# Substitutions in an antibody Fv against an Xcc1710-like protein

Target, an Xcc1710-like domain-containing protein from Alphaproteobacteria: MDITPHIRESQVVVDGYGDGGFRINGERREGGLIVLETEALSIPAVSMDDLTPAVLQPLVDRADVLDVVIFGTGARMAFLSPEVMELLDRHRIGFDPMDTGAACRSFNVLVTEDRRAAAVLLPV

Starting Fv: VH: QVQLVQSGAEVKKPGASVKVSCKASGYTLTLDAIHWVRQAPGQRLEWMGWIDLNAGMTKYSQKFQGRVTITRDTSASTAYMELSSLRSEDTAVYYCAGEGSGDGSFFTLGYWGQGTLVTVSS VL: DIQMTQSPSTLSASVGDRVTITCRASQSIRNLLAWYQQKPGKAPKLLIYDASTLQSGVPSRFSGSGSGTEFTLTISSLQPDDFATYYCQQARRLPTTFGQGTKVEIK

Predicted starting complex, target first:
Amino acid sequence: MDITPHIRESQVVVDGYGDGGFRINGERREGGLIVLETEALSIPAVSMDDLTPAVLQPLVDRADVLDVVIFGTGARMAFLSPEVMELLDRHRIGFDPMDTGAACRSFNVLVTEDRRAAAVLLPV
Amino acid sequence: QVQLVQSGAEVKKPGASVKVSCKASGYTLTLDAIHWVRQAPGQRLEWMGWIDLNAGMTKYSQKFQGRVTITRDTSASTAYMELSSLRSEDTAVYYCAGEGSGDGSFFTLGYWGQGTLVTVSS
Amino acid sequence: DIQMTQSPSTLSASVGDRVTITCRASQSIRNLLAWYQQKPGKAPKLLIYDASTLQSGVPSRFSGSGSGTEFTLTISSLQPDDFATYYCQQARRLPTTFGQGTKVEIK
Repeated sequence: MDITPHIRESQVVVDGYGDGGFRINGERREGGLIVLETEALSIPAVSMDDLTPAVLQPLVDRADVLDVVIFGTGARMAFLSPEVMELLDRHRIGFDPMDTGAACRSFNVLVTEDRRAAAVLLPV
Repeated sequence: QVQLVQSGAEVKKPGASVKVSCKASGYTLTLDAIHWVRQAPGQRLEWMGWIDLNAGMTKYSQKFQGRVTITRDTSASTAYMELSSLRSEDTAVYYCAGEGSGDGSFFTLGYWGQGTLVTVSS
Repeated sequence: DIQMTQSPSTLSASVGDRVTITCRASQSIRNLLAWYQQKPGKAPKLLIYDASTLQSGVPSRFSGSGSGTEFTLTISSLQPDDFATYYCQQARRLPTTFGQGTKVEIK
């Protein structure tokens, strides 16, 4: 008997990253993304300097169903700006910055474990 | 070309611990993560856990939770797997295996160490 | 855990034969399946990932197909170097899991 919950076909999986984008559920996406359990949203950000509160509005819109946001900050881990940290604190959203590859792996694991997580992924 | 070189074979008594090292060397391609996979005699490959080499995040198979610890030393390009409270059924070849940066699918194991035989006997 | 079942467990074949090995997942893994070759005393070697993508350096006589829950590995014309045990692996979720293996032996 298979006791593992079935993975829904609509569930986002990050299949790969590199060359300025990502492969999401088999489809190539260029540039930065916010990925959620069942959708991937393009954002106008390719570097940490582009991550402003306005760019992160989709996370704010979903604050009541998110516990943590993984930030893929590029080739190396970078700290979030105080402005972004204050936004996330204000909405009670936890955050964890790391390099983009680690973020993709972390997101894939967390959402298949029924964790309420999103990821903001900057391309490398 | 990336090469993974593991520490040598070990013989342990029940109740002991073992720590196996996995040193990465080579140029051109960096690894994103190291997995540990074991194979008991005549049995299938069994995943034990992994570590993301940059972020240090780990996950362990539920079967080994509480007995396995995976760590890395980034300055030495080395990952370690420690398995405690050894039993005779832990006798197996232990492999480290790597994911490359940005190529292939995640959790696909393109690079393998030579394996480390751990024998647990009284 | 997602269970992976291979068939056959053992297969006898001659050089030049077309060999087909199947792998079934207990739930859909889309195309996130890899195939490995293992010879006695050696580590596994990745042959195919994403169900059908050939790893660099792997001979073109190896091919993979399938999606969802049913997958095949085909060796179009078996060579002496191909007598080994073959494993499938699902890469969809952790714990990643392997099939029980298919031993390809000399007939």

Numbering is sequential along each chain. Binder residues are marked VH or VL; all others are the target's.

The site spanned a helix bearing Arg105, Val109 and Glu113, a strand from Val13 to Tyr17, and nearby loops. All structures were computer models, and all effects on binding were calculated from them, not measured. Each mutant was compared with the parent, the best design up to that point.

## 1. VH p.Asp32Glu and VL p.Arg93Gln

VH Asp32, in CDR-H1, hydrogen-bonded to Tyr17 and formed a salt bridge with Arg105. VL Arg93, in CDR-L3, lay against Thr4 and Ile7 and hydrogen-bonded to the backbones of Pro5 and Thr112.

The pair was predicted to be advantageous and became the parent. VH Glu32 kept both polar links and added packing on Tyr17, while VL Gln93 touched only Thr112. VH Trp50 and VH Met57 gained contact with Val109. Closer packing may have outweighed the lost hydrogen bonds, though neither substitution could be credited alone.

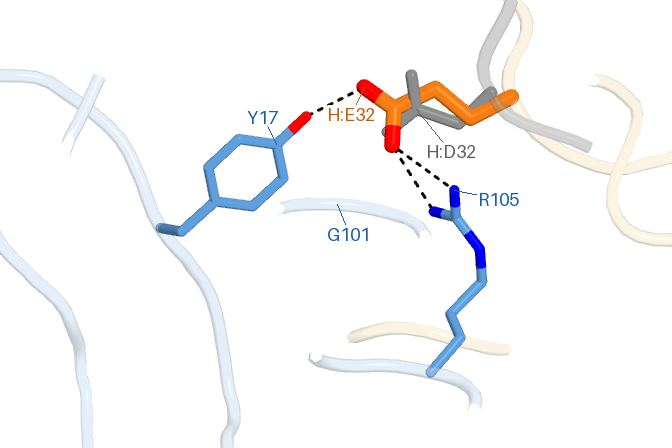
VH p.Asp32Glu with Tyr17 and Arg105, showing the old side chain in gray, the new in orange and target residues in blue. The close-ups each come from a single predicted structure, whose polar contacts are dashed; the discussion ignores those that don't recur across predictions.

## 2. VL p.Arg92Tyr

VL Arg92, in CDR-L3, hydrogen-bonded to Gln11 and rested on Val13.

Predicted affinity fell sharply, and the parent stayed. VL Tyr92 still touched Val13 but lacked the hydrogen bond, a small change that did not by itself explain so large a drop.

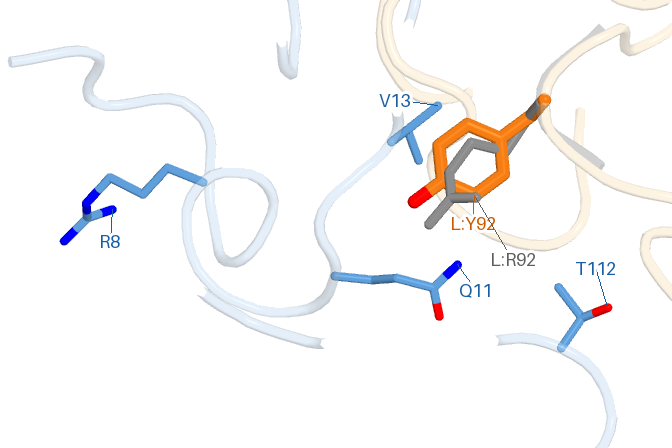
VL p.Arg92Tyr near Gln11 and Val13.

## 3. VH p.Asp52Glu

In CDR-H2, VH Asp52 contacted Ala102 and paired with the charge of Arg105.

Lengthening it was predicted to boost binding, and the substitution was carried forward. VH Glu52 packed on Ala102 and Arg105, but lost the salt bridge and sat near the like-charged Asp99. VH Gly100 gained a backbone hydrogen bond to Arg105, suggesting that a better fit around this arginine offset the poorer charge pairing.

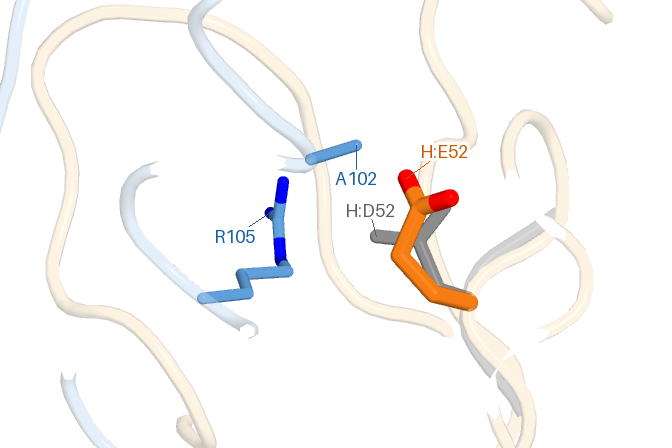
VH p.Asp52Glu beside Ala102 and Arg105.

## 4. VH p.Phe106Glu and VL p.Arg30Asn

VH Phe106, in CDR-H3, nestled between the Val14–Tyr17 stretch and helix residues Cys104 and Arg105. VL Arg30, in CDR-L1, formed a salt bridge with Asp15 and touched Asn25.

The mutant was predicted to be severely damaging and was dropped. It could not be placed reliably on the target, so its contacts were unknown. Burying a carboxylate near Asp15 would plausibly be costly, as might losing the salt bridge.

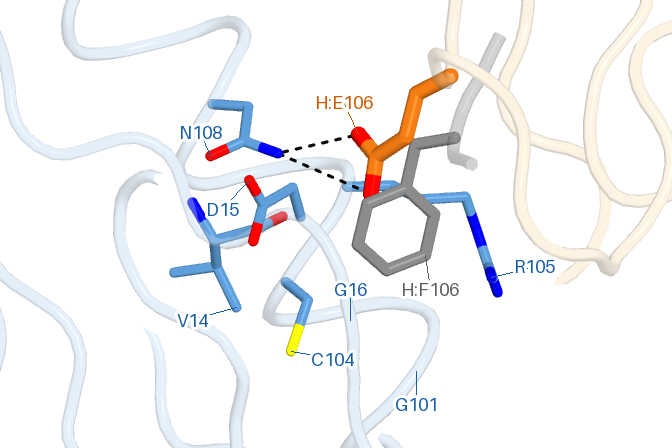
VH p.Phe106Glu with Val14, Asp15, Cys104 and Arg105.

## 5. VH p.Phe106Ile and VL p.Ser28Tyr

VH Phe106 occupied the pocket between strand and helix, while VL Ser28, in CDR-L1, only grazed Ile7.

Predicted affinity rose, making this the new parent. VH Ile106 kept most of the pocket contacts and added a backbone-to-backbone hydrogen bond with Asp15, and VL Tyr28 lay against Glu9. VH Gly104 reached Arg23 and VH Phe107 reached Asn108, although VH Glu32 lost both polar links. The smaller hydrophobe may have let CDR-H3 settle closer, but the two substitutions were not separated.

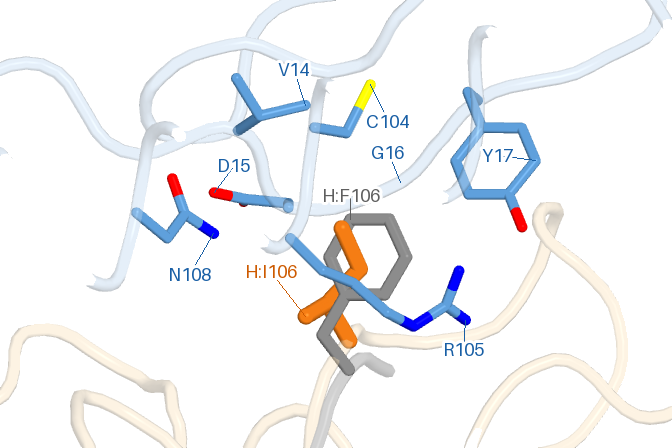
VH p.Phe106Ile among Val14, Asp15, Tyr17, Cys104 and Arg105.

## 6. VH p.Glu99Arg

VH Glu99, in CDR-H3, packed against Arg105 and formed a salt bridge with it.

The charge reversal was predicted to diminish binding greatly and was not kept. VH Arg99 merely brushed Asp15. VH Glu32 and VH Glu52 took up salt bridges with Arg105 without making up the loss, which suggested that this particular position needed an acid facing the arginine.

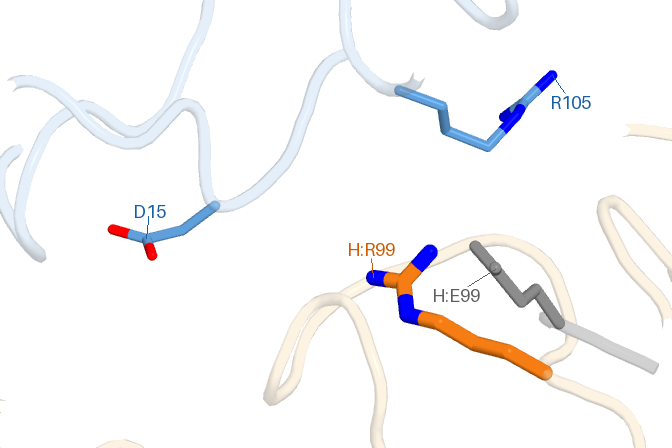
VH p.Glu99Arg with Asp15 and Arg105.

## 7. VH p.Ala55Pro and p.Met57Leu

Both positions lay in CDR-H2. VH Ala55 touched Met98, and VH Met57 stretched across Ser106, Val109 and Leu110.

Predicted affinity fell, so the parent was retained. VH Pro55 and VH Leu57 only skimmed Ala102 and Ser106, respectively, and VH Asn54 lost its hydrogen bond to Asp99. Proline may have distorted the loop, or the branched leucine may have lacked methionine's reach along the helix.

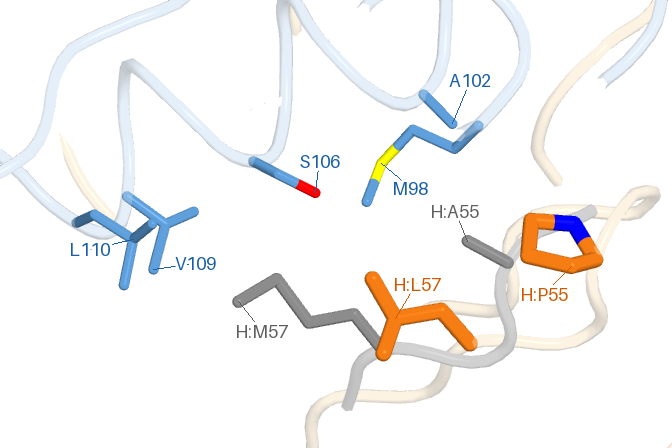
VH p.Ala55Pro and p.Met57Leu near Met98, Ala102, Ser106, Val109 and Leu110.

## 8. VH p.Lys59Asn and VL p.Arg30Lys

Each original residue made a salt bridge: VH Lys59, in CDR-H2, with Glu113, and VL Arg30 with Asp15. The latter also contacted Asn25.

This combination was predicted to be strongly damaging and was set aside. Both bridges vanished, leaving VH Asn59 faintly touching Val109 and VL Lys30 on Asn25. VH Trp50 and VH Met57 also slipped off Val109. Either lost bridge could have contributed, and keeping a positive charge at VL position 30 did not preserve its pairing.

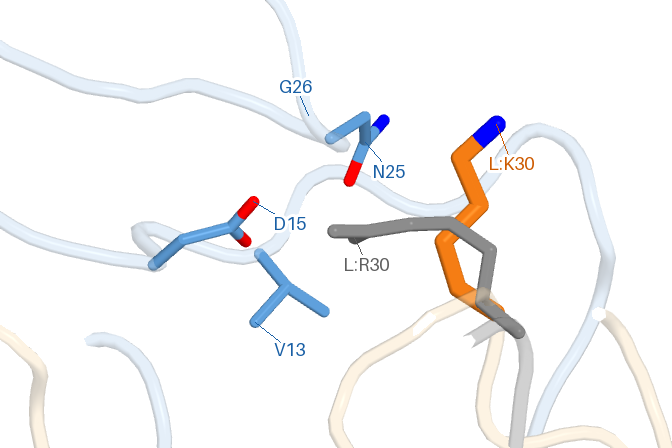
VL p.Arg30Lys beside Asp15 and Asn25.

## 9. VH p.Ile106Ala and VL p.Gln27Tyr

VH Ile106 filled the pocket and bonded to the Asp15 backbone. VL Gln27, in CDR-L1, rested on Ile7.

A steep fall in predicted affinity ruled this mutant out. VH Ala106 made no lasting contact, whereas VL Tyr27 added packing on Pro5 and a hydrogen bond to the Ile7 backbone. The emptied pocket was the likelier cause, since a methyl group could hardly span strand and helix.

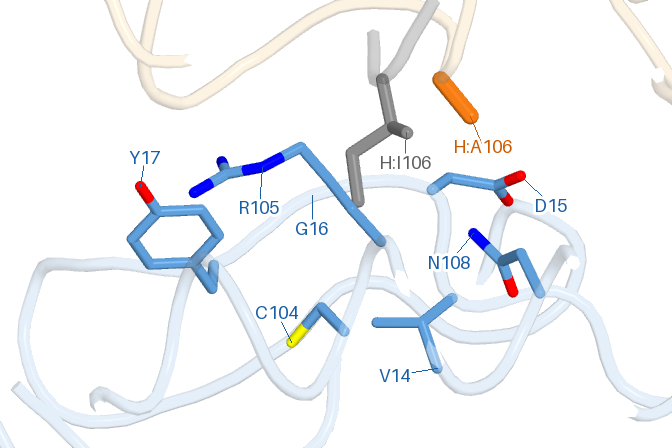
VH p.Ile106Ala with Val14, Asp15, Tyr17, Cys104 and Arg105.

## 10. VL p.Thr96Ser

VL Thr96, in CDR-L3, had no persistent contact with the target.

The substitution was predicted to be tolerated, with no clear gain, and the parent stood. VL Ser96 was also out of contact, so the missing methyl group probably mattered little.

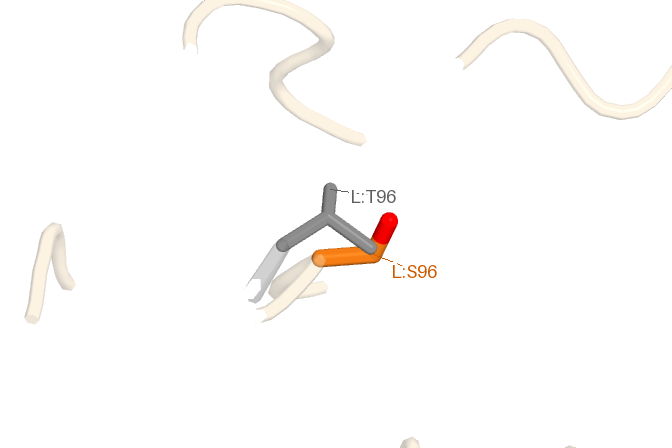
VL p.Thr96Ser, with no target residue near enough to be drawn.

## 11. VL p.Arg92Tyr and p.Leu94Ile

In this parent, VL Arg92 packed on Ile7 and Val13 and hydrogen-bonded to Gln11. Its CDR-L3 neighbor VL Leu94 lightly touched Val109.

Together the substitutions were predicted to diminish binding markedly, and neither was kept. VL Tyr92 made only glancing contact with Gln11 and Thr112, while VL Ile94 remained marginal. Tyrosine was the main suspect, having fared badly alone in mutant 2.

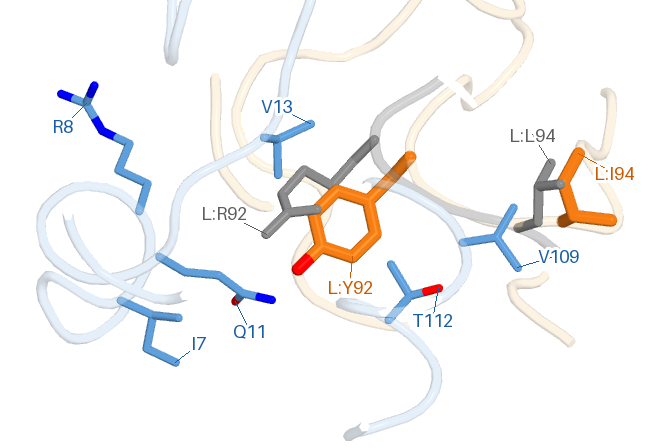
VL p.Arg92Tyr and p.Leu94Ile near Ile7, Gln11, Val13, Val109 and Thr112.

## 12. VL p.Gln27Met

VL Gln27 lay against Ile7 at the edge of the site.

Predicted affinity was essentially unchanged, as was the choice of parent. VL Met27 touched Ile7 only slightly, suggesting that this peripheral contact contributed little.

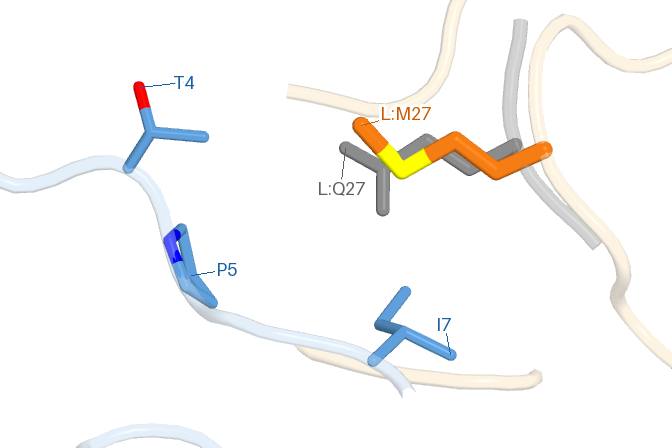
VL p.Gln27Met with Thr4, Pro5 and Ile7.

## 13. VL p.Tyr28Gly and p.Arg92Ile

VL Tyr28 contacted Glu9, and VL Arg92 engaged Ile7, Gln11 and Val13.

The pair was predicted to be tolerated but did not displace the parent. VL Gly28 lost contact, and VL Ile92 kept the packing on Ile7 and Val13 without the hydrogen bond. VL Arg30 left Asp15 and Asn25 for the backbones of Arg8, Glu9 and Gln11, perhaps compensating. Neither the Gln11 bond from VL position 92 nor the Asp15 salt bridge appeared indispensable.

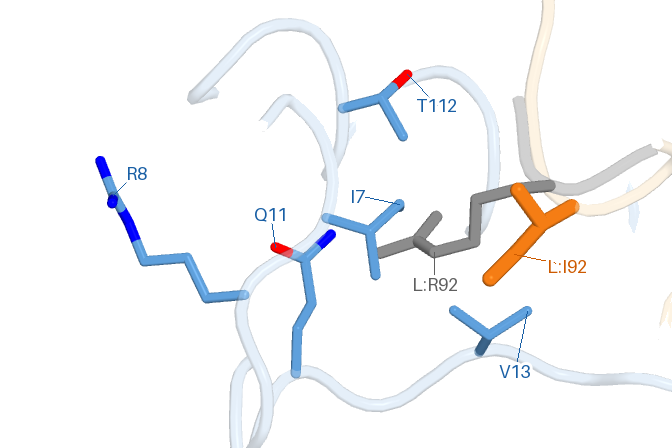
VL p.Arg92Ile beside Ile7, Gln11 and Val13.

## 14. VH p.Ile106Leu and VL p.Arg92Trp

VH Ile106 sat between strand and helix, while VL Arg92 covered Ile7 and Val13 and bonded to Gln11.

The predicted effect on binding was neutral, and the parent remained. VH Leu106 preserved most pocket contacts and the Asp15 backbone bond, consistent with a need for hydrophobic bulk. VL Trp92 packed on Gln11 and Val13. Because this larger ring was accommodated, at least alongside leucine, size alone did not explain tyrosine's poor showing.

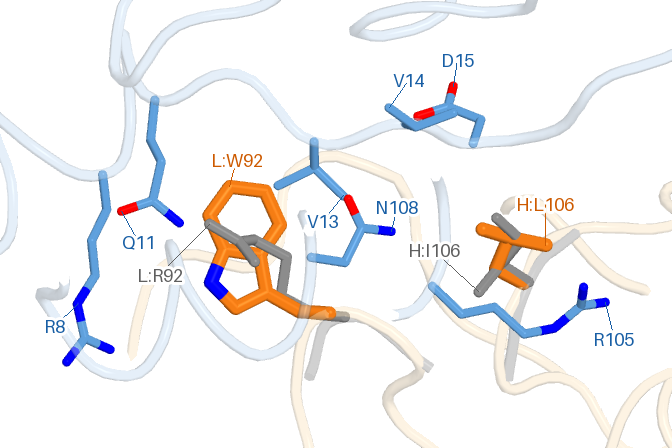
VH p.Ile106Leu and VL p.Arg92Trp with Gln11, Val13, Val14, Asp15 and Arg105.

## The resulting design

Mutant 5 was the best overall, combining VH p.Asp32Glu, p.Asp52Glu and p.Phe106Ile with VL p.Ser28Tyr and p.Arg93Gln. Its interface was modelled with confidence, and its predicted binding was far better than that of the starting Fv.

Final Fv: VH: QVQLVQSGAEVKKPGASVKVSCKASGYTLTLEAIHWVRQAPGQRLEWMGWIELNAGMTKYSQKFQGRVTITRDTSASTAYMELSSLRSEDTAVYYCAGEGSGDGSIFTLGYWGQGTLVTVSS VL: DIQMTQSPSTLSASVGDRVTITCRASQYIRNLLAWYQQKPGKAPKLLIYDASTLQSGVPSRFSGSGSGTEFTLTISSLQPDDFATYYCQQARQLPTTFGQGTKVEIK

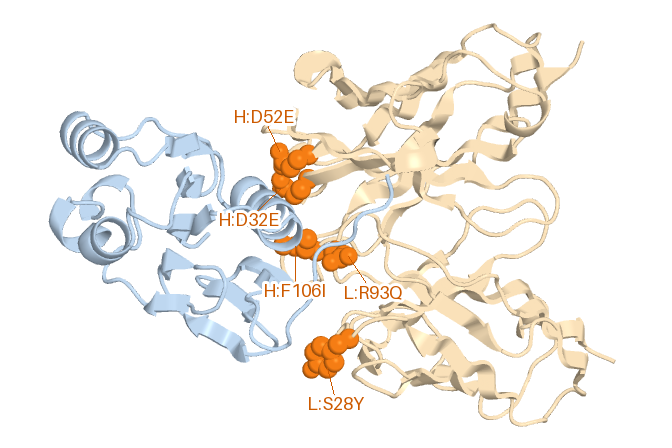
The final complex, with the target in pale blue, the binder in pale orange and side chains differing from the start as orange spheres.

## What the target wants

The predictions favored an interface centered on Arg105 and the adjoining pocket. Arg105 was best met by an acid at VH position 99, with glutamates nearby at VH 32 and VH 52. The pocket suited a substantial hydrophobe at VH 106: isoleucine, leucine or the original phenylalanine.

Around this core, the favored design kept VH Ala55 on Met98, flexible VH Met57 along the helix, VH Lys59 opposite Glu113 and VL Arg30 near Asp15, although these were only ever changed in pairs. VL 92 took arginine or, in the combinations tried, isoleucine or tryptophan, each packing on Val13. VL 27, VL 28 and VL 96 seemed more permissive.

The clearest things to avoid were arginine at VH 99 and tyrosine at VL 92. On the evidence of paired substitutions, the predictions also disfavored a tiny or acidic residue at VH 106, loss of CDR-H2 packing on the helix, and giving up the Glu113 and Asp15 salt bridges together.